Engineer: What surface does the binder cover?

Analyst: A largely hydrophobic face of an XRE family transcriptional regulator from Roseobacteraceae, formed by helices and loops, with arginines along one edge. The structures and binding effects here are computed predictions, with no experimental measurements behind them.

Engineer: The target sequence is: MSRSEVPECDLIFLHPIRSSEFRAWFAPAFAAWLRERFATPEQVAAAFGVRNSTAWAWWNGENRASGDAVARAFLAFPDAVAWFMDQWEGR

The starting binder, a three-helix minibinder, is: MSEKNEELADNLIYLHMRVLYKLKKNGKLSEKEKRIIAEKAIDLVAKVEDNPEATIEEREEVISLLVLILKAI

Structure prediction before any mutation:
Amino acid sequence: MSRSEVPECDLIFLHPIRSSEFRAWFAPAFAAWLRERFATPEQVAAAFGVRNSTAWAWWNGENRASGDAVARAFLAFPDAVAWFMDQWEGR
Amino acid sequence: MSEKNEELADNLIYLHMRVLYKLKKNGKLSEKEKRIIAEKAIDLVAKVEDNPEATIEEREEVISLLVLILKAI
């Protein structure tokens, strides 16, 4: 009934994603993002306040960063969200 | 077991990322959009909270993500 040339609500991203698809992409993507901004996993550990072993796992794309670490990256690095969205759309 | 809770947390991370991206591109969200996003985030967290096997760490992760999403909108 009601149609708009420019939708007021464009929330196509609310469609659930499969965890296997997201995790397969996100862990390597987060590692790549870290490698572009830090020289070593030890610098990552210092910046995020985590153990070196945790930072190494992120750096190697082995583990998804915890939700609070991901949020810190998104909030502390203004370009991060756009970077991840560009990577997601280009996958 | 924790696989289900990891999936719920992954969806919250994705939702947070998409909300921030939309805000960066559009500067704001409509009140309808805010309500829909909040309802989705709350539904995801409720599934973890309703799981008696969810660990404290899992519960804290999803609550933290919910708070961040709600503060962003």
């Amino acid at each position: 009934m009601s149609r708009s040339e420019v939708p007021e609500c464009d929330l196509i991203f609310l469609h659930p994603i499969r965890s296997s698809e997201f995790r397969a992409w996100f862990a390597p993507a987060f590692a790549a993002w870290l490698r572009e901004r830090f020289a070593t996993p030890e610098q990552v550990a210092a910046a995020f306040g985590v153990r070196n072993s945790t930072a190494w796992a992120w750096w190697n794309g082995e583990n998804r960063a915890s939700g609070d670490a991901v949020a810190r990256a998104f909030l502390a690095f203004p370009d991060a969200v756009a970077w991840f969205m560009d990577q997601w759309e280009g996958r | 077991m924790s696989e289900k809770n990891e999936e719920l947390a992954d969806n919250l991370i994705y939702l947070h990322m998409r909300v921030l991206y939309k805000l960066k591109k559009n500067g704001k969200l409509s009140e309808k959009e805010k309500r829909i996003i909040a309802e989705k985030a709350i539904d995801l967290v409720a599934k973890v909270e309703d799981n008696p096997e969810a660990t404290i760490e899992e519960r804290e992760e999803v609550i933290s993500l919910l708070v961040l999403i709600l503060k962003a909108i």

Each design is compared with the parent, the best so far. In binder helix 1, E7 touches target S19, D10 pairs with target R23 and R64, and Y14 lies against target I17, F22 and W88. In helix 2, E33 meets target C9. How would E7D+D10E+Y14R+E33Y change the interaction?

Analyst: It is predicted to weaken it, and no reliable pose emerges. Putting a charge in Y14's hydrophobic site is a plausible cause, though no swap is isolated.

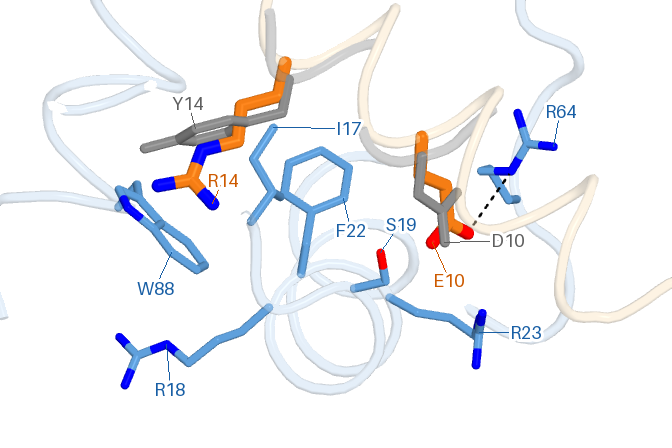
Y14R and D10E near target F22, R23, R64 and W88, with old side chains gray, new ones orange and target residues blue. Only one of the repeated predictions is pictured each time, with dashes for its possible hydrogen bonds; a bond that most other predictions lack is treated as absent in the text.

Engineer: Binder I13 contacts target F22, R64 and G67, and I36 meets target L11 and L14. Helix 3's E61 pairs with target R64 and hydrogen-bonds to the G67 backbone; loop residue S30 has no steady partner. Briefly: I13M+S30T+I36V+E61D and binding?

Analyst: Impairs it, in the prediction. The binder has no dependable placement, so there are no contacts to identify a culprit.

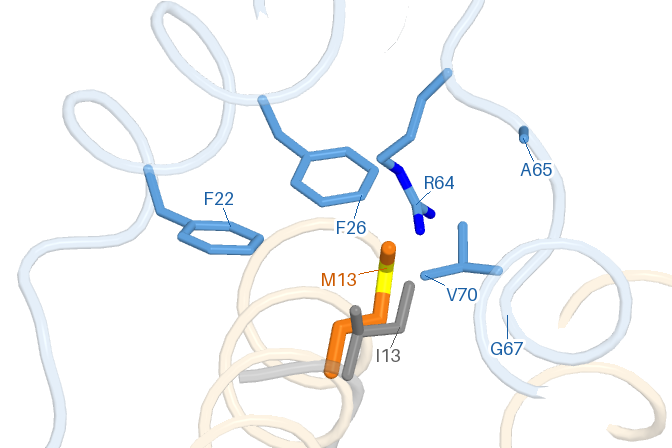
I13M near target F22, F26, R64 and G67.

Engineer: True or false: I13R alone, at that spot beside target F22 and R64, strengthens binding.

Analyst: False; predicted binding gets weaker, and the pose is uncertain. Arginine probably suits neither the hydrophobic ring of target F22 nor the positive charge of R64.

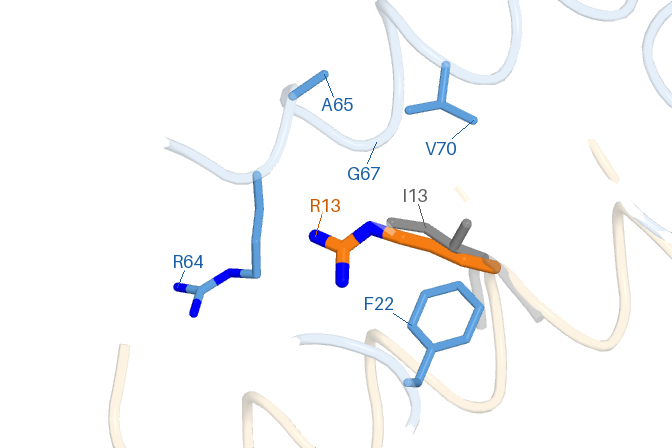
I13R near target F22, R64 and G67.

Engineer: Binder L68, in helix 3, rests against target A71. Give me a call on L68H: keep, cut, or indifferent?

Analyst: Keep; modelled binding improves greatly, making this the parent. Histidine still touches target A71 and hydrogen-bonds to target D68, as binder S64 now does too. Giving that carboxylate polar partners, which leucine cannot be, likely outweighs some lost hydrophobic contact elsewhere.

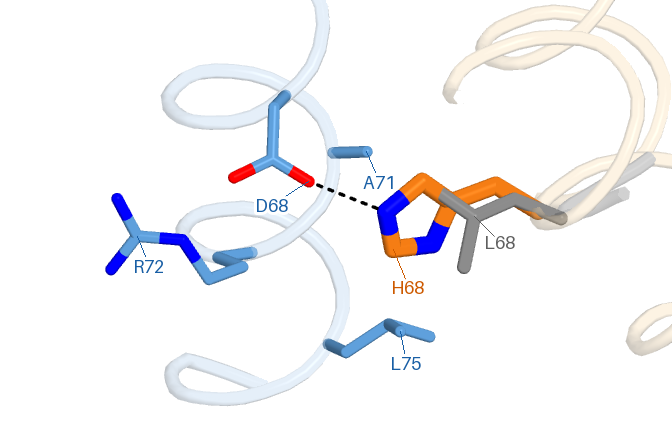
L68H near target D68 and A71.

Engineer: Binder M1 grazes target R64, and N11 hydrogen-bonds to the target's I17 backbone. I13 still meets target F22, R64 and G67, while M17 meets target W25, F74 and M85. Is the effect of M1Q+N11I+I13V+M17L on affinity positive, negative, or null?

Analyst: Null, as computed, so the parent stays. Q1 has no steady contact, I11 loses the hydrogen bond, and V13 retains only target F22. L17 nestles among target F74, V81, F84 and M85, so gains may offset losses.

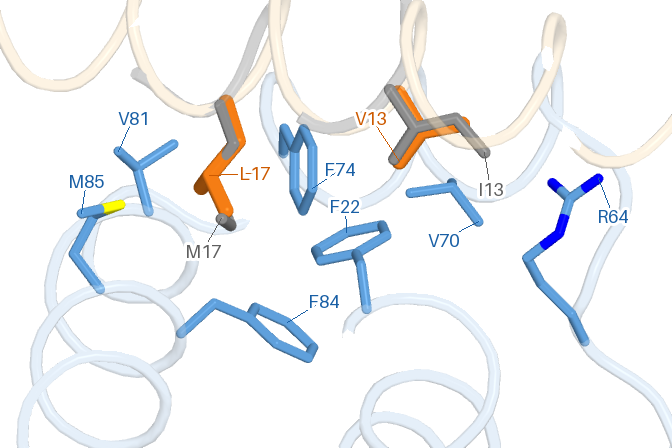
M17L and I13V near target F22, F74, F84 and M85.

Engineer: Binder Y14 sits against target I17, F22 and W88, and K22 against target L11 and F13. E61 pairs with target R64, and L65 covers target G67. How would Y14R+K22I+E61Q+L65D change the interaction?

Analyst: It is expected to weaken it severely, leaving no trustworthy pose. Charges replace hydrophobic side chains and a salt bridge is removed; any of these could contribute.

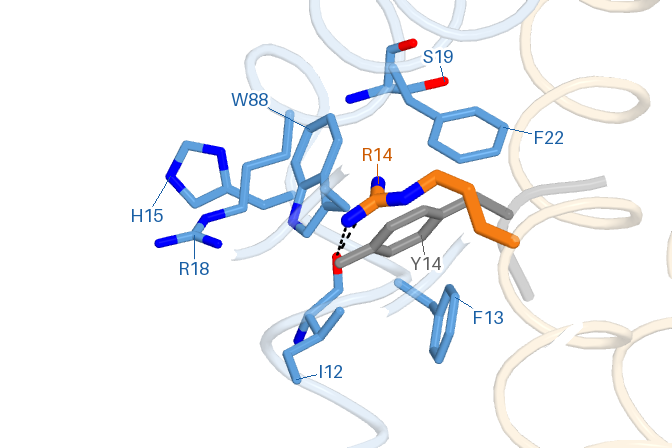
Y14R near target F13, F22 and W88.

Engineer: Binder E7 touches target S19. Binder D10 hydrogen-bonds to that serine, contacts target F22 and pairs with R23 and R64. Briefly: E7D+D10S and binding?

Analyst: Improves it greatly in the model, and this becomes the parent. S10 simply leans on target R23, while D7 takes up a salt bridge with it. Binder E6 switches from target R23 to R64, and I13 reaches target F26. Removing a charge beside target F22 may allow a better fit while neighboring acids serve the arginines.

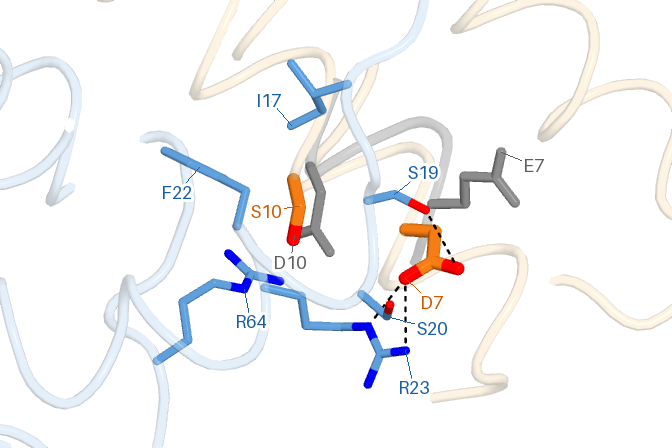
D10S and E7D near target S19, F22, R23 and R64.

Engineer: Binder E3 brushes target R23, L15 contacts target F13, K40 skims target L14, and L65 covers target G67. True or false: E3K+L15I+K40Q+L65V strengthens binding.

Analyst: False; predicted binding is essentially unchanged, so the parent stands. Q40 hydrogen-bonds to the target's F13 backbone, but I15 largely withdraws from F13 and K3 brings positive charge near target R23. These may cancel. V65 keeps its contact.

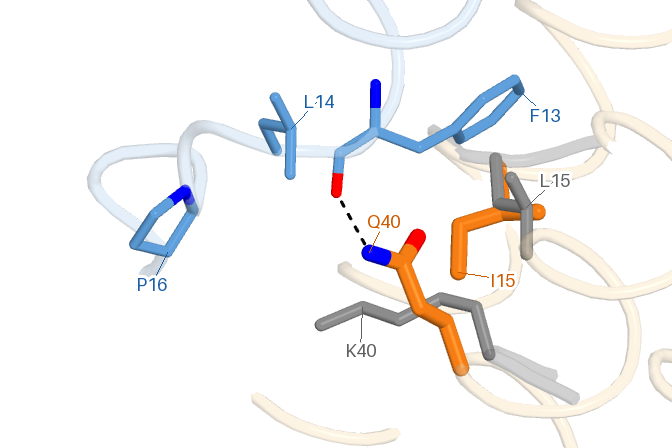
K40Q and L15I near target F13 and L14.

Engineer: Binder R18, in helix 1, lies along target F13 and M85. Your call on R18K: keep, cut, or indifferent?

Analyst: Cut; computed binding worsens. Lysine turns to target I12 and hydrogen-bonds to its backbone, leaving F13 and M85. Arginine's longer reach and flat end probably cover them better, so charge alone seems insufficient.

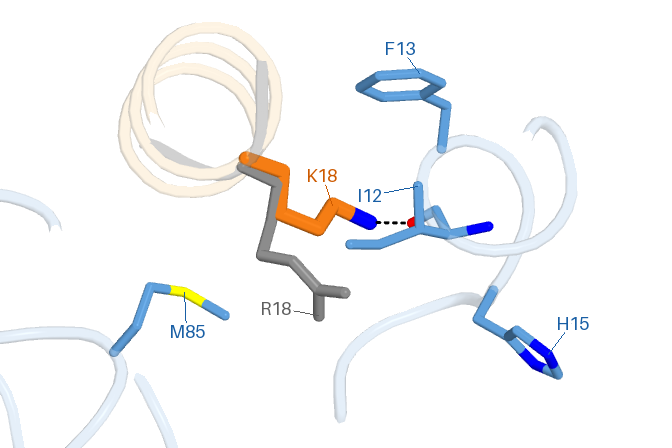
R18K near target I12, F13 and M85.

Engineer: Binder D7 touches target S19 and pairs with R23. Is the effect of the reversal D7E on affinity positive, negative, or null?

Analyst: Null, by prediction, and D7 stays. Glutamate keeps the salt bridge and hydrogen-bonds to target S19. Since either acid serves, D10S probably supplied most of the earlier gain.

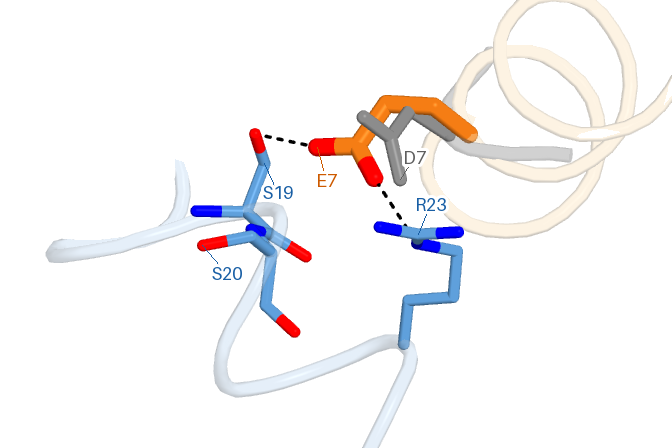
D7E near target S19 and R23.

Engineer: Binder I36, in helix 2, contacts target L11 and L14. How would I36V alone change the interaction?

Analyst: It likely wouldn't change it in the model, so the parent remains. The shorter valine loses target L11 but holds L14, suggesting the extra carbon contributes little.

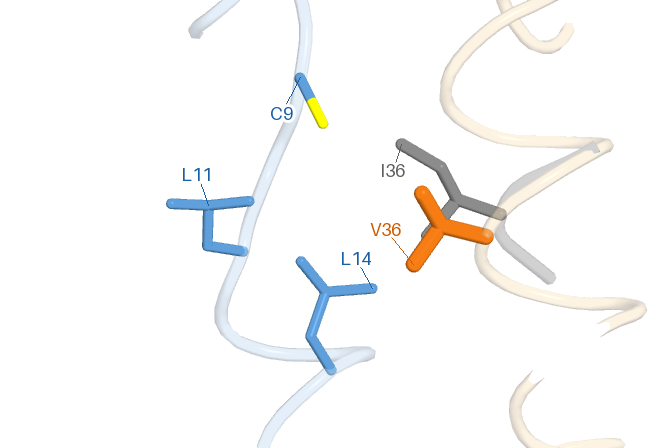
I36V near target C9, L11 and L14.

Engineer: Binder E3 grazes target R23, and S10 leans on it. I13 meets target F22, F26, R64 and G67, and I36 meets target L11 and L14. Briefly: E3W+S10V+I13N+I36V and binding?

Analyst: Impairs it badly, as modelled. W3 finds no steady partner, V10 adds target F22, and V36 only skims target C9. N13 hydrogen-bonds to the target's G67 backbone but abandons F22 and F26. That lost hydrophobic contact is a likely cost, though not isolated.

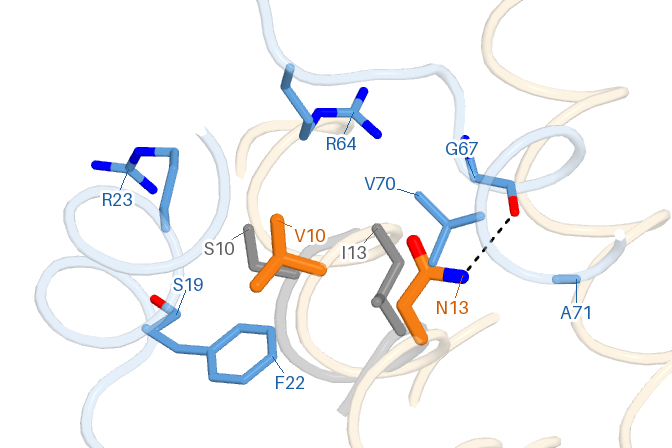
I13N and S10V near target F22, R23, G67 and V70.

Engineer: Binder E3 is at the fringe of target R23, and Y14 sits against target I17, F22 and W88. True or false: E3A+Y14F strengthens binding.

Analyst: False; binding is predicted to weaken. Both new residues keep the same neighbors, although binder N11 and I36 lose contacts. The missing hydroxyl or the missing charge could matter; the contacts don't settle it.

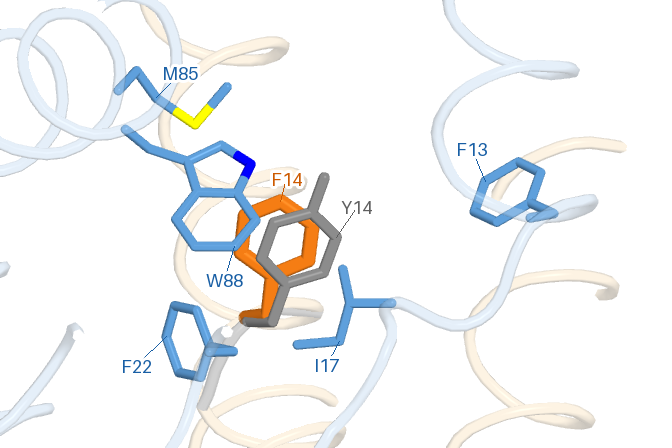
Y14F near target I17, F22 and W88.

Engineer: Binder E3 brushes target R23, I13 lies against target F22 and F26, L15 meets target F13, and E33 meets target C9 and L11. Keep, cut, or indifferent on E3P+I13G+L15M+E33L?

Analyst: Cut; predicted binding worsens sharply, without a credible pose. Glycine removes a hydrophobic side chain, and both it and proline can destabilize helices, but blame can't be assigned to one swap.

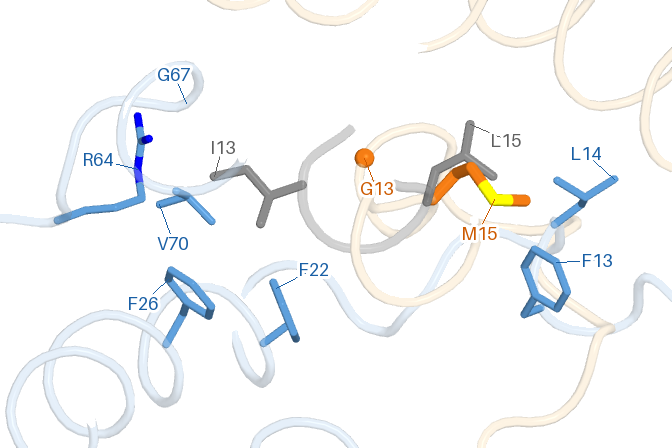
I13G and L15M overlaid on the parent's pose, near target F13, F22 and F26.

Engineer: Binder R18 contacts target F13 and M85, and V19 also touches that phenylalanine. Is the effect of R18I+V19E on affinity positive, negative, or null?

Analyst: Strongly negative in the prediction, with the placement unresolved. Isoleucine lacks arginine's reach and glutamate puts a charge beside target F13, so both may hurt.

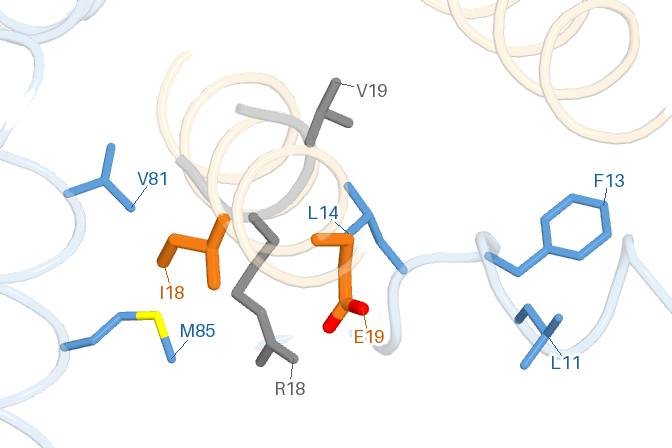
R18I and V19E near target F13 and M85.

Engineer: Binder E3 grazes target R23, I36 contacts target L11 and L14, and K40 skims target L14. E61 bonds with target R64 and the G67 backbone. How would E3D+I36V+K40R+E61D change the interaction?

Analyst: It is predicted to strengthen it, so these swaps are kept. D3 forms a salt bridge with target R23, R40 hydrogen-bonds to the target's F13 and L14 backbone, V36 touches target C9, F13 and L14, and D61 preserves both bonds. Binder R18 and K22 gain salt bridges with target E89 and D10, respectively. The added polar pairing probably helps, but no single swap earns the credit.

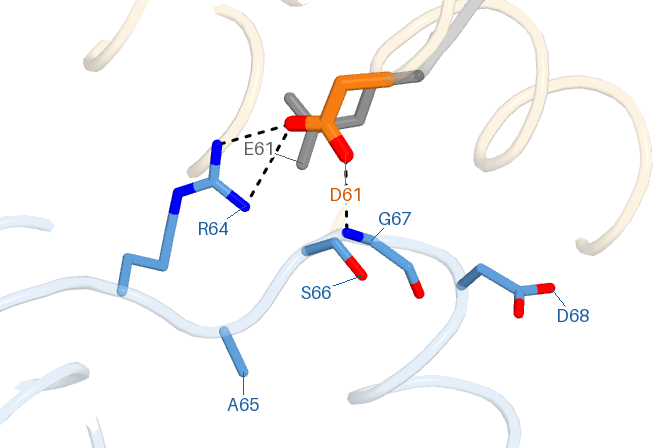
E61D near target R64 and G67.

Engineer: Which design is best overall?

Analyst: That one, predicted to bind far better than the start, with a confident interface. It carries E3D+E7D+D10S+I36V+K40R+E61D+L68H: MSDKNEDLASNLIYLHMRVLYKLKKNGKLSEKEKRVIAERAIDLVAKVEDNPEATIEEREDVISLLVHILKAI

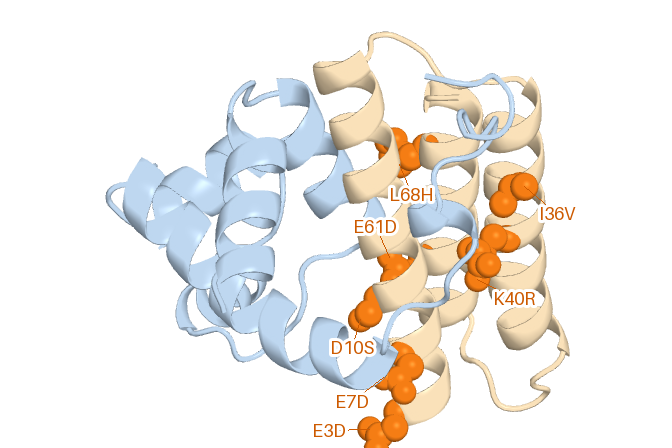
The final complex, with the target pale blue, the binder pale orange and side chains changed from the start as orange spheres.

Engineer: What does this target want from a binder?

Analyst: The predictions favor a hydrophobic center on binder helix 1: I13 and Y14 around target F22, with M17, L20 and Y21 over the target's F74, V81 and M85 patch. Target F13 is covered by binder L15, V19, I37 and R18, where arginine beats lysine.

Around that center, they favor acids at binder 3, 6, 7 and 61 facing target R23 and R64, a small neutral serine at 10, and histidine at 68 for target D68. Arginine at binder 40 can reach exposed target backbone, and 36 accepts isoleucine or valine.

They disfavor arginine at binder 13. Less certainly, because the swaps came in groups, they argue against asparagine or glycine there, and against new charges at binder 14, 19 or 65.